# An antibody Fv against Pseudonocardia alkylmercury lyase

## The starting design

The starting design was an antibody Fv directed at alkylmercury lyase from Pseudonocardia. All structures and binding effects described here were computed, and none were measured.

Target sequence: MRVELLVVPNCPHENVASQRLRQALDDAGHATTPVEVRTMTAEAVAGTPEFAGSPTILLDGVDPFAEHATGPGAFSCRVYRCEAGLSGAPSTEQLRQVLRR

Starting Fv: VH: EVQLVESGPALVKPTQTLTLTCSFSGFSLNANLAMASWIRQPPGKALEWLALIIYYGGEDYITYSSSLKTRLTISKDTSKSQVVLTMTNMDPVDTATYYCARTENSFPFFSIAFDLWGRGTLVTVSS VL: QPVLTQPPSASGTPGQRVTISCSGSSSSLDDYLISWYQQVPGTAPKLLIYGNNQRPSGVPDRFSGSKSATSASLAISGLQSEDEADYYCAAEDLSGPQALVFGGGTKLTVL

A model of the two together, with the target as the first chain:
């Protein structure tokens, strides 16, 4: 399984997202799977339709959180609905759930 | 042009409930990630954040200052382009200038920093 | 919620570089986004820096921000007389509900 974390330069949510991803991967028995962090340039964003704002997580090239609400798409800023409210990164439990599929 | 204007009473007696209205122009409160906040500043003292409301995906997400949570209610009336703050049991220490603020632009990452502020309204709490 | 400590005052002369610190004395700032606001007396605050080091459109590049594990700094280079104002840092929690805390403020005097 290939795990990618796509971020804009200086995205402050990168560390939280990476830490939660690492925890969820370890819990799911993927302790040796690296998290590949990609810092997106404007050119790379244009060439990467899977990027849905910073941070975006891809599991084998697919965003497991890609379901859009009917609101406007803000592809430079990514927001996640968590149990505690809105967040700039998915919760560890949300990541565990998508890794169990 | 986006503008925010605070309105409400200049004078409130102790124990009364304060109601403040922030009127928006040039900005939709139903746009995704539309955010509004209330901040206060006692005369000569520091800024104090009070409350935040964010619209996302058909729902409003609300947070309050932990120390004032039991006294505060934030709400919005999208038909009037207004955000309302209610603060119960007012005391003279609550005398302050009250600001409404919002986040105008899509920052490249999720943040609640306030890039547009109203001019503020002074509320004096006195007998 | 961290307590953000700022020096109550700072000063400099035109053309100099001044820094204003913001420290979280009881906790690390790793889990917080830092923003900075300028307030000219009698006016509303103005956002100078968000996301630790990002300038919104219209803010001159002589304003810059940085953050370490224990503190954040606002730097003003090429100091001008109109920079005389109060400066506030604010911390936004990255790991919990959207909440924000302001520092005590720093009064900058331009000599």
């Amino acid at each position: 399984m290939r795990v990618e974390l796509l971020v804009v330069p200086n995205c402050p949510h990168e560390n939280v997202a990476s830490q939660r991803l690492r925890q969820a991967l370890d819990d799911a028995g993927h302790a040796t799977t690296p998290v590949e962090v990609r810092t997106m340039t404007a050119e790379a964003v244009a060439g990467t339709p899977e990027f849905a704002g910073s941070p975006t997580i891809l599991l084998d090239g697919v965003d497991p959180f890609a379901e859009h609400a009917t609101g406007p798409g803000a592809f430079s800023c990514r927001v996640y609905r968590c149990e505690a409210g809105l967040s700039g990164a998915p919760s560890t439990e949300q990541l565990r759930q998508v890794l169990r599929r | 042009e986006v503008q925010l204007v605070e309105s409400g009473p200049a004078l409130v007696k102790p124990t009364q409930t304060l109601t403040l209205t922030c009127s928006f122009s040039g900005f939709s409160l139903n746009a995704n990630l539309a955010m509004a906040s209330w901040i206060r500043q006692p005369p000569g003292k520091a800024l104090e954040w009070l409350a935040l409301i964010i619209y996302y995906g058909g729902e409003d997400y609300i947070t309050y200052s932990s120390s004032l949570k039991t006294r505060l209610t934030i709400s919005k009336d999208t038909s009037k382009s207004q955000v309302v703050l209610t603060m119960t049991n007012m005391d003279p220490v609550d005398t302050a200038t009250y600001y409404c603020a919002r986040t105008e632009n899509s920052f490249p990452f999720f943040s609640i920093a306030f890039d547009l502020w109203g001019r503020g309204t002074l509320v004096t709490v006195s007998s | 919620q961290p307590v953000l400590t700022q020096p109550p005052s700072a000063s400099g002369t035109p053309g100099q570089r001044v820094t204003i610190s913001c420290s979280g004395s009881s906790s690390s700032l790793d889990d917080y986004l830092i923003s900075w606001y300028q307030q000219v007396p009698g006016t509303a605050p103005k956002l100078l820096i968000y996301g630790n080091n990002q300038r919104p459109s219209g803010v001159p590049d002589r304003f810059s921000g940085s953050k370490s594990a224990t503190s954040a700094s606002l730097a003003i280079s090429g100091l001008q007389s109109e920079d005389e104002a109060d400066y506030y840092c604010a911390a936004e929690d990255l790991s919990g509900p959207q909440a924000l805390v302001f520092g005590g403020g720093t009064k900058l005097t331009v000599l």

Numbering runs sequentially along each chain and follows no antibody scheme.

The Fv sat mostly on target loops. In CDR-H3, heavy-chain F109 lay against target C11 and P12, while heavy-chain F110 made a backbone hydrogen bond to target H13 and contacted C77, V79, L86, S87 and G88. Heavy-chain L33, I54, Y56 and Y61 covered the patch around target V79, R81 and L86, and heavy-chain G57 bonded through its backbone to R81. Light-chain L33 rested on target P12, and light-chain Q98 hydrogen-bonded to the backbone of target L86.

Each variant was built on the parent, the best design at that point, and replaced it only if predicted to bind better.

## The loops around target V79, R81 and L86

Judged against the parent, heavy-chain L33I+I54T with light-chain N53A conferred no change in predicted binding. The new isoleucine still met target V79 and the threonine still met L86, suggesting some latitude in side-chain shape. The alanine lost a faint contact with target N10, and light-chain Q98 lost its hydrogen bond.

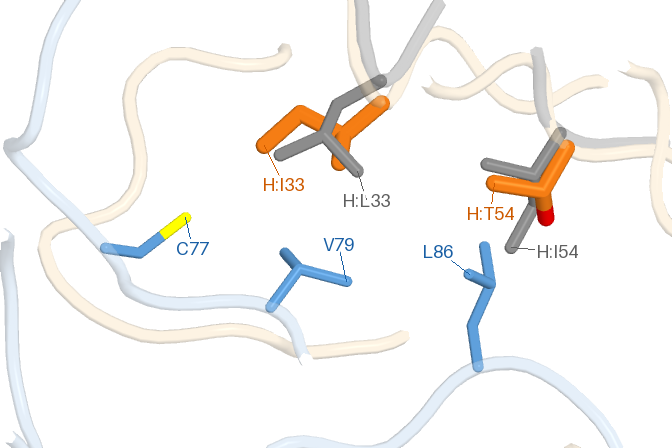
Heavy-chain L33I+I54T near target C77, V79 and L86, with old side chains gray, new ones orange and target residues blue. These views use one predicted model apiece and draw its polar contacts as dashes; some don't hold up in repeat predictions, and the text doesn't count them.

For heavy-chain N32E+Y56W+F107L, the computed result was parity with the parent. Tryptophan kept the tyrosine's contacts and added target H68 and T70, and the leucine formed a main-chain hydrogen bond with target C77. The glutamate made no lasting contact, and the bond from heavy-chain G57 to target R81 disappeared, possibly offsetting the gains.

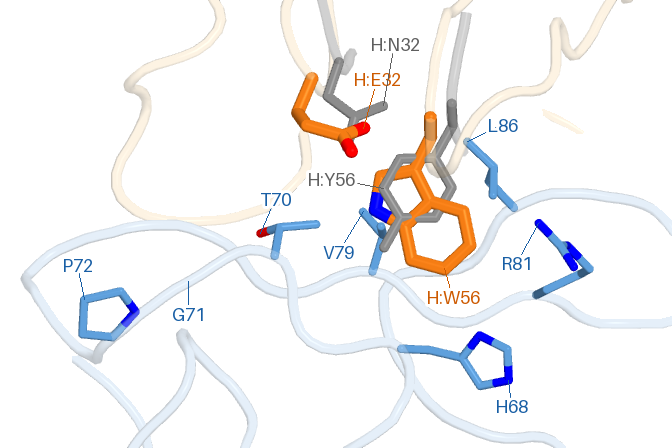
Heavy-chain Y56W+N32E with target H68, T70, V79, R81 and L86.

Carrying heavy-chain N32G+F107I+P108Q and light-chain L94I, the Fv was predicted to bind like the parent. Heavy-chain I107 made backbone hydrogen bonds to target S76 and C77, which the phenylalanine had only grazed. The other mutated positions stayed peripheral, and the added bonds brought no evident benefit.

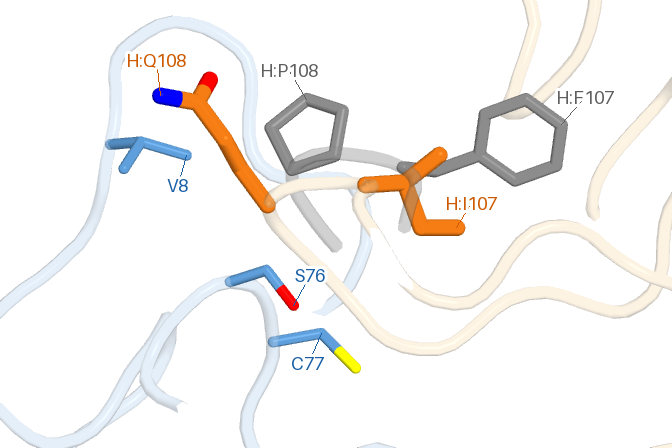
Heavy-chain P108Q+F107I beside target V8, S76 and C77.

The variant bearing heavy-chain Y56R+G57L and light-chain L33F underperformed the parent by a wide margin in the prediction. It could not be placed reliably on the target, so its contacts are unknown. Arginine may have been repelled by target R81, or the bulkier residues may have crowded the sites near target R81 and P12.

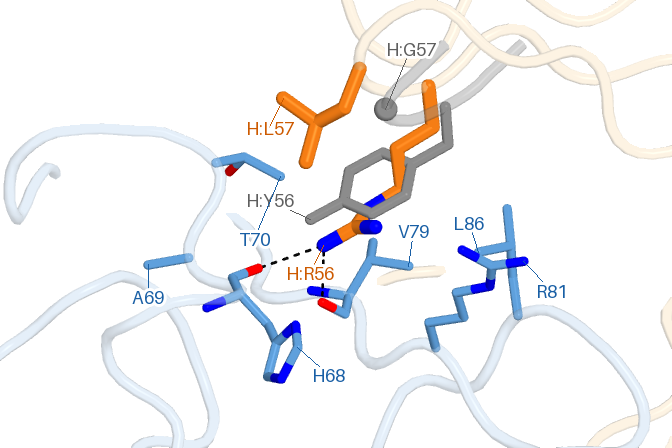
Heavy-chain Y56R+G57L with target H68, T70, V79, R81 and L86.

Predicted binding under heavy-chain Y56A+G57N and light-chain L33P+N53D was impaired. Alanine reached only target L86, giving up the ring's contacts with V79 and R81, and the asparagine lacked the glycine's bond to R81. The proline stayed on target P12 and the aspartate met N10, but heavy-chain F110 and light-chain Q98 both lost interactions with target L86. Thinner coverage of this patch was a plausible cause.

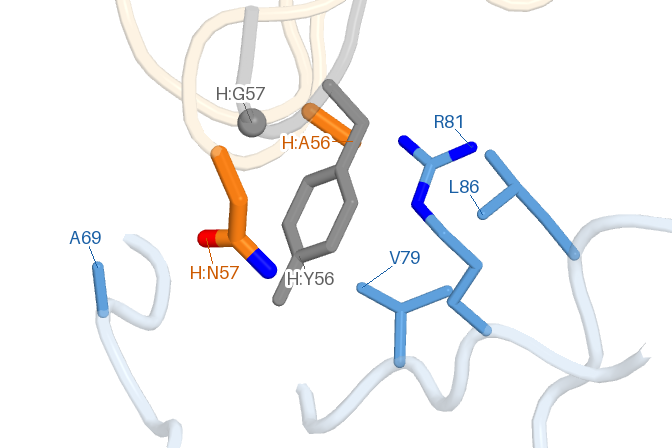
Heavy-chain Y56A+G57N near target A69, V79, R81 and L86.

With heavy-chain L33Y+Y56F+Y61K, the Fv likely ranked below the parent as a binder. Phenylalanine preserved the contacts of heavy-chain Y56, and the new tyrosine added target C77. Lysine still touched target L86 but put a positive charge near R81, making repulsion a reasonable, though unisolated, explanation.

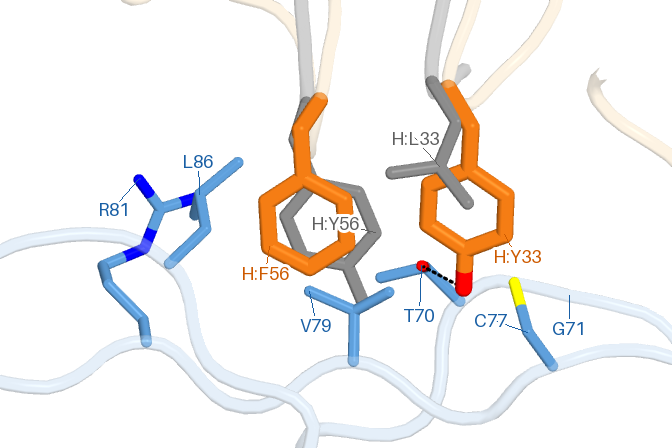
Heavy-chain Y56F+L33Y against target C77, V79, R81 and L86.

Heavy-chain N32F+I54F with light-chain N53S left predicted binding level with the parent's. Heavy-chain F32 spread over target T70, G71, P72 and C77, where asparagine had only brushed G71. Heavy-chain F54 stayed on target L86, and the serine remained marginal. The extra contact at this edge apparently counted for little.

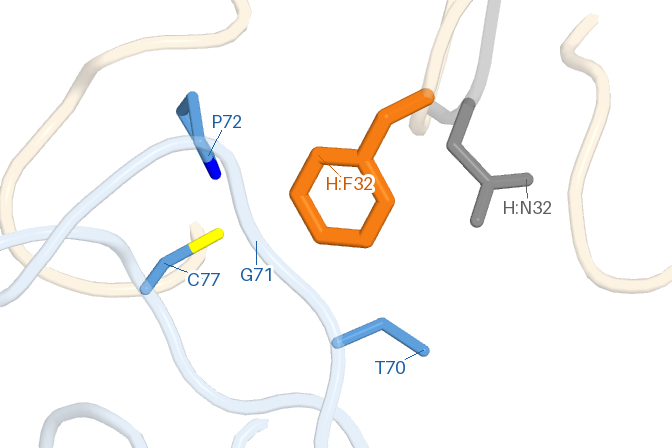
Heavy-chain N32F alongside target T70, G71, P72 and C77.

## CDR-H3 and its neighboring loops

When heavy-chain I54L+S106K+P108L+F110Q was examined, the result was a predicted loss relative to the parent. Glutamine kept the backbone bond to target H13 and touched P12 and C77, but gave up the ring's contacts with V79 and L86 through G88. The Fv moved, and heavy-chain F109 left target C11 and P12 for V79. Heavy-chain L54 stayed on target L86, while heavy-chain K106 and L108 had no stable partners. Lost nonpolar packing may have contributed.

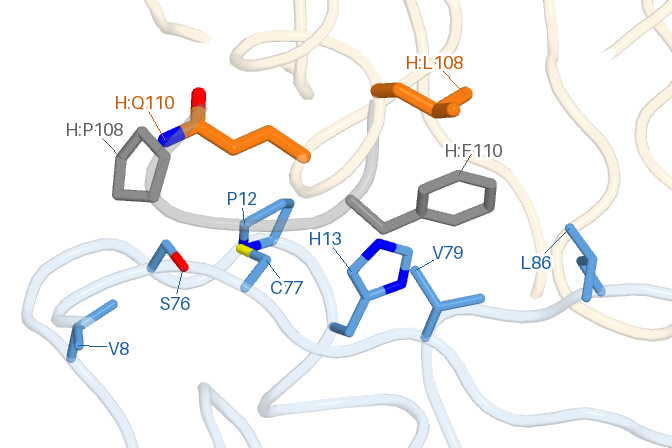
Heavy-chain F110Q+P108L among target V8, P12, H13, C77, V79 and L86.

Carrying heavy-chain Y56F+E59H+F109M and light-chain N53D, the Fv was expected to bind about as well as the parent. Heavy-chain F56 again covered target V79, R81 and L86, suggesting that the ring mattered more than the hydroxyl. Methionine held target P12 but lost C11, while the light chain gained contacts with target P12, H13 and V16. Histidine, like the glutamate before it, only skimmed target R81, and the aspartate made no lasting contact.

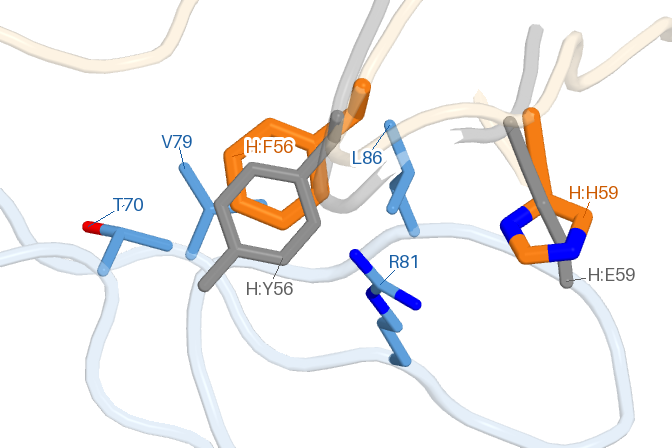
Heavy-chain Y56F+E59H with target T70, V79, R81 and L86.

The variant bearing heavy-chain Y56G+Y61M+F107H was predicted to underperform the parent. Methionine retained target L86 and histidine remained peripheral, but glycine abandoned target V79, R81 and L86. As with alanine earlier, removing the ring seemed the likeliest cost, despite new contacts from heavy-chain L33 and E59.

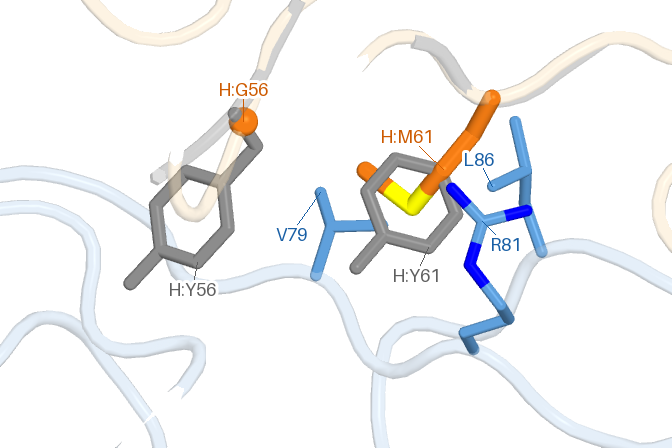
Heavy-chain Y56G+Y61M near target V79, R81 and L86, with the old binder overlaid on the new pose.

Modelled binding under heavy-chain G57R+F110G and light-chain N53G was improved, and this variant became the parent. Arginine kept the backbone bond to target R81, lay against T70 and hydrogen-bonded to the backbone of H68. Heavy-chain G110 lost nearly all the ring's contacts, but the Fv resettled so that heavy-chain F109 left target C11 and P12 and took over H13, V79 and L86. That replacement may explain why the loss was tolerated. Light-chain G53 stayed clear of the target.

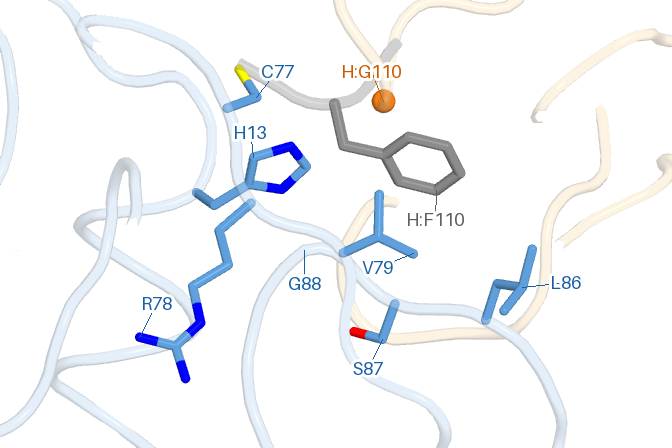
Heavy-chain F110G with target H13, C77, V79, L86, S87 and G88.

With heavy-chain N32S+Y61L and light-chain G53N, the Fv likely ranked far below the new parent. No trustworthy binding mode emerged. Of the replaced residues, only heavy-chain Y61 had held the target, at G85 and L86. Its ring may have mattered more while heavy-chain F110 was absent, but the contacts could not settle this.

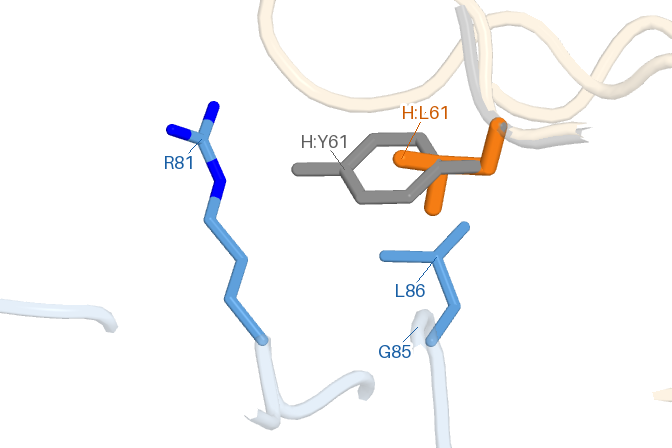
Heavy-chain Y61L near target R81, G85 and L86, with the variant overlaid on the parent's pose.

Against the parent, heavy-chain F107A+G110F with light-chain L33I+G53N conferred improved predicted binding, and all four mutations were carried forward. The Fv shifted again, and the restored heavy-chain F110 took back the bond to target H13 and contacted C77, V79, S87 and G88. Heavy-chain Y56 and Y61 gained hydrogen bonds to the target H68 backbone and R81 respectively, although heavy-chain R57 let go of target T70 and R81. Alanine replaced a ring that had lacked stable contacts, perhaps giving CDR-H3 room to settle. Light-chain I33 stayed on target P12, and the asparagine grazed N10.

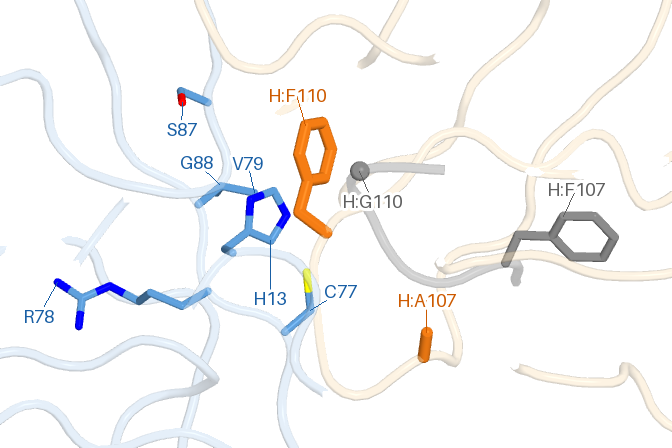
Heavy-chain G110F+F107A among target H13, C77, V79, S87 and G88.

For heavy-chain P108S with light-chain S95G+Q98E, the computed result was a loss relative to the parent. Serine traded the proline's packing against target V8 and F75 for a main-chain bond to C77, and glycine made one to target L86. Glutamate lost both the glutamine's bond and its packing at L86, plausibly because a carboxylate cannot donate a hydrogen bond to a backbone carbonyl. Light-chain L94 also released target V16 and R20.

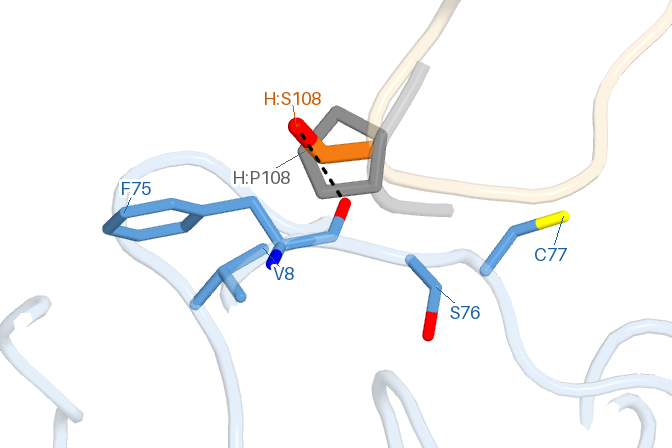
Heavy-chain P108S beside target V8, F75, S76 and C77.

## CDR-H2 at target R81 and the loops near P12

Carrying heavy-chain N32S+Y61L and light-chain A99Q, the Fv was predicted to bind better than the parent and replaced it. Leucine gave up the tyrosine's hydrogen bond to target R81 but lay against R81 and L86, and heavy-chain E59 formed a salt bridge with R81. The smaller side chain may have made room for that pairing. Heavy-chain P108 gained a main-chain bond to target S54, while the serine remained marginal and the glutamine made no stable contact. The same heavy-chain pair had fared badly earlier, so its effect apparently depended on the surrounding sequence.

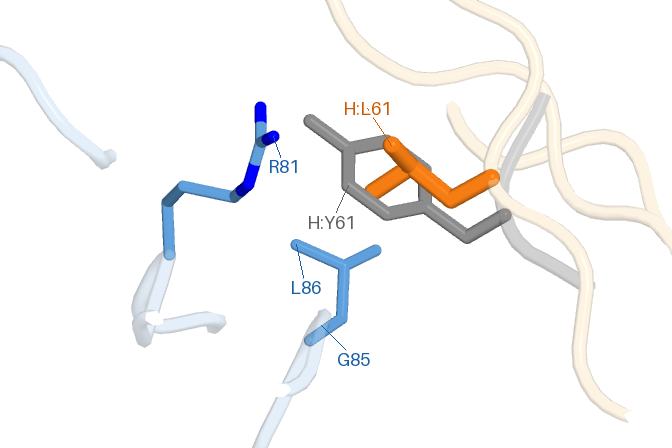
Heavy-chain Y61L against target R81, G85 and L86.

The variant bearing heavy-chain R57I+E59L+A107L fell far short of the parent in the prediction. Isoleucine could not make the arginine's hydrogen bond, by then to the target E67 backbone, and heavy-chain L59 could not form the salt bridge with target R81. Heavy-chain L107 had no lasting contact, and heavy-chain L33 and N105 left target C77. This polar edge seemed to need polar partners.

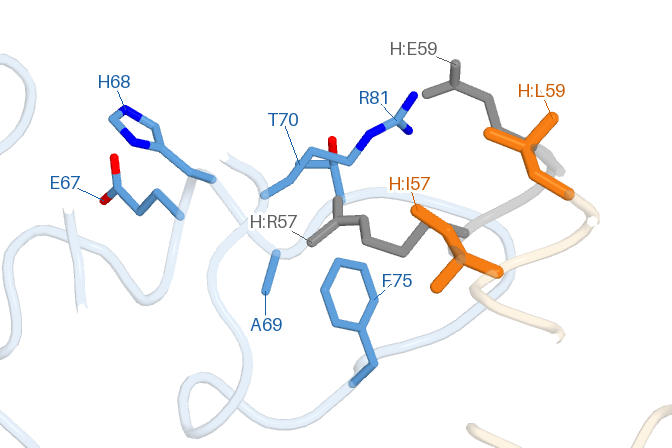
Heavy-chain R57I+E59L near target E67, H68, T70 and R81.

Predicted binding under heavy-chain P108E+F109L and light-chain I33F was severely impaired, and the complex could not be modelled with confidence. The proline had contacted target V8 and bonded to the S54 and R78 backbone, heavy-chain F109 had covered target C11, P12 and S54, and the isoleucine had rested on P12. Both variants with light-chain F33 lacked a reliable pose, hinting at crowding, though each carried other suspects.

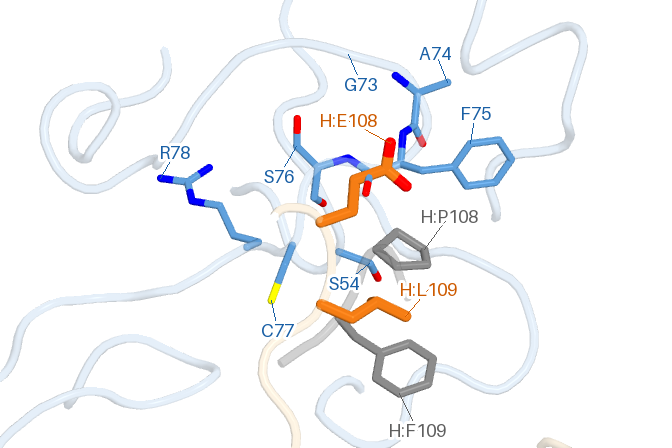
Heavy-chain F109L+P108E with target S54, F75, S76, C77 and R78, the variant overlaid on the parent's pose.

With the reversions heavy-chain R57G+L61Y and light-chain I33L, the Fv likely ranked well below the parent, a large drop. Glycine lost the bond to target E67. Tyrosine regained its hydrogen bond to target R81 while the salt bridge from heavy-chain E59 vanished, consistent with competition for R81. The leucine still met target P12, so the CDR-H2 changes were the likelier cause.

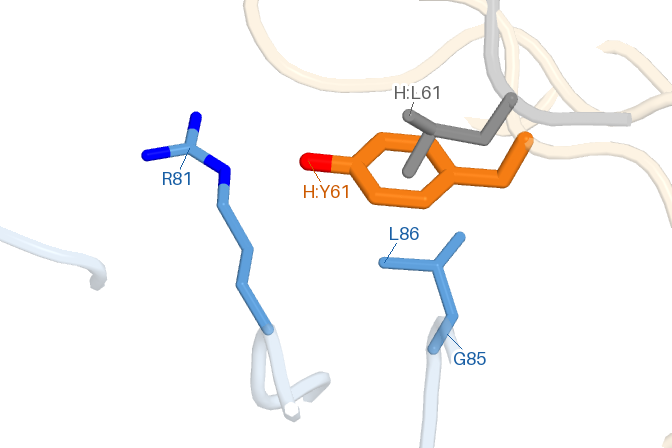
Heavy-chain L61Y beside target R81, G85 and L86.

## The whole interface

The best design carried heavy-chain N32S+G57R+Y61L+F107A and light-chain L33I+A99Q. It was predicted to bind far better than the start, with moderate confidence in the modelled interface.

Best Fv: VH: EVQLVESGPALVKPTQTLTLTCSFSGFSLNASLAMASWIRQPPGKALEWLALIIYYRGEDLITYSSSLKTRLTISKDTSKSQVVLTMTNMDPVDTATYYCARTENSAPFFSIAFDLWGRGTLVTVSS VL: QPVLTQPPSASGTPGQRVTISCSGSSSSLDDYIISWYQQVPGTAPKLLIYGNNQRPSGVPDRFSGSKSATSASLAISGLQSEDEADYYCAAEDLSGPQQLVFGGGTKLTVL

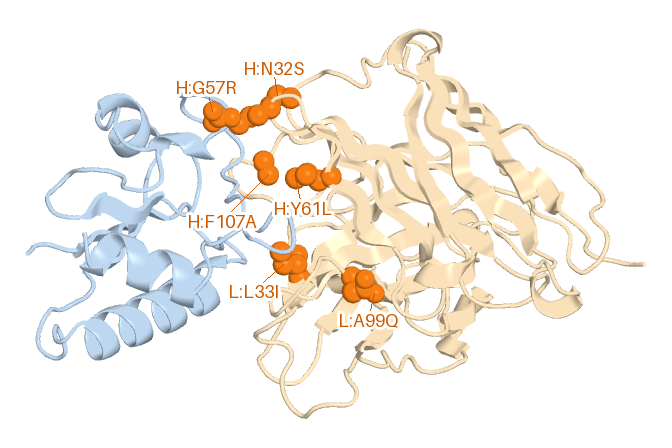
The whole complex, with the target pale blue, the Fv pale orange and side chains that differ from the start as orange spheres.

Because mutations always came in groups, the preferences at single positions are inferences. The predictions favored nonpolar coverage of target C77, V79 and L86, with an aromatic at heavy-chain 56, leucine at heavy-chain 33 and 61, and phenylalanine at heavy-chain 110, although heavy-chain F109 could stand in for that ring in one pose. Around target V8, C11 and P12, they favored heavy-chain P108 and F109 and an aliphatic residue at light-chain 33. At the polar edge, they favored heavy-chain R57 reaching the target backbone at E67 or H68, and heavy-chain E59 pairing with target R81. Heavy-chain 32 and 54 and light-chain 53 accepted varied side chains.

The predictions argued against tiny residues at heavy-chain 56, positive charge at heavy-chain 56 or 61 near target R81, and nonpolar replacements for heavy-chain R57 and E59 together. More tentatively, they disfavored phenylalanine at light-chain 33 and glutamate at light-chain 98.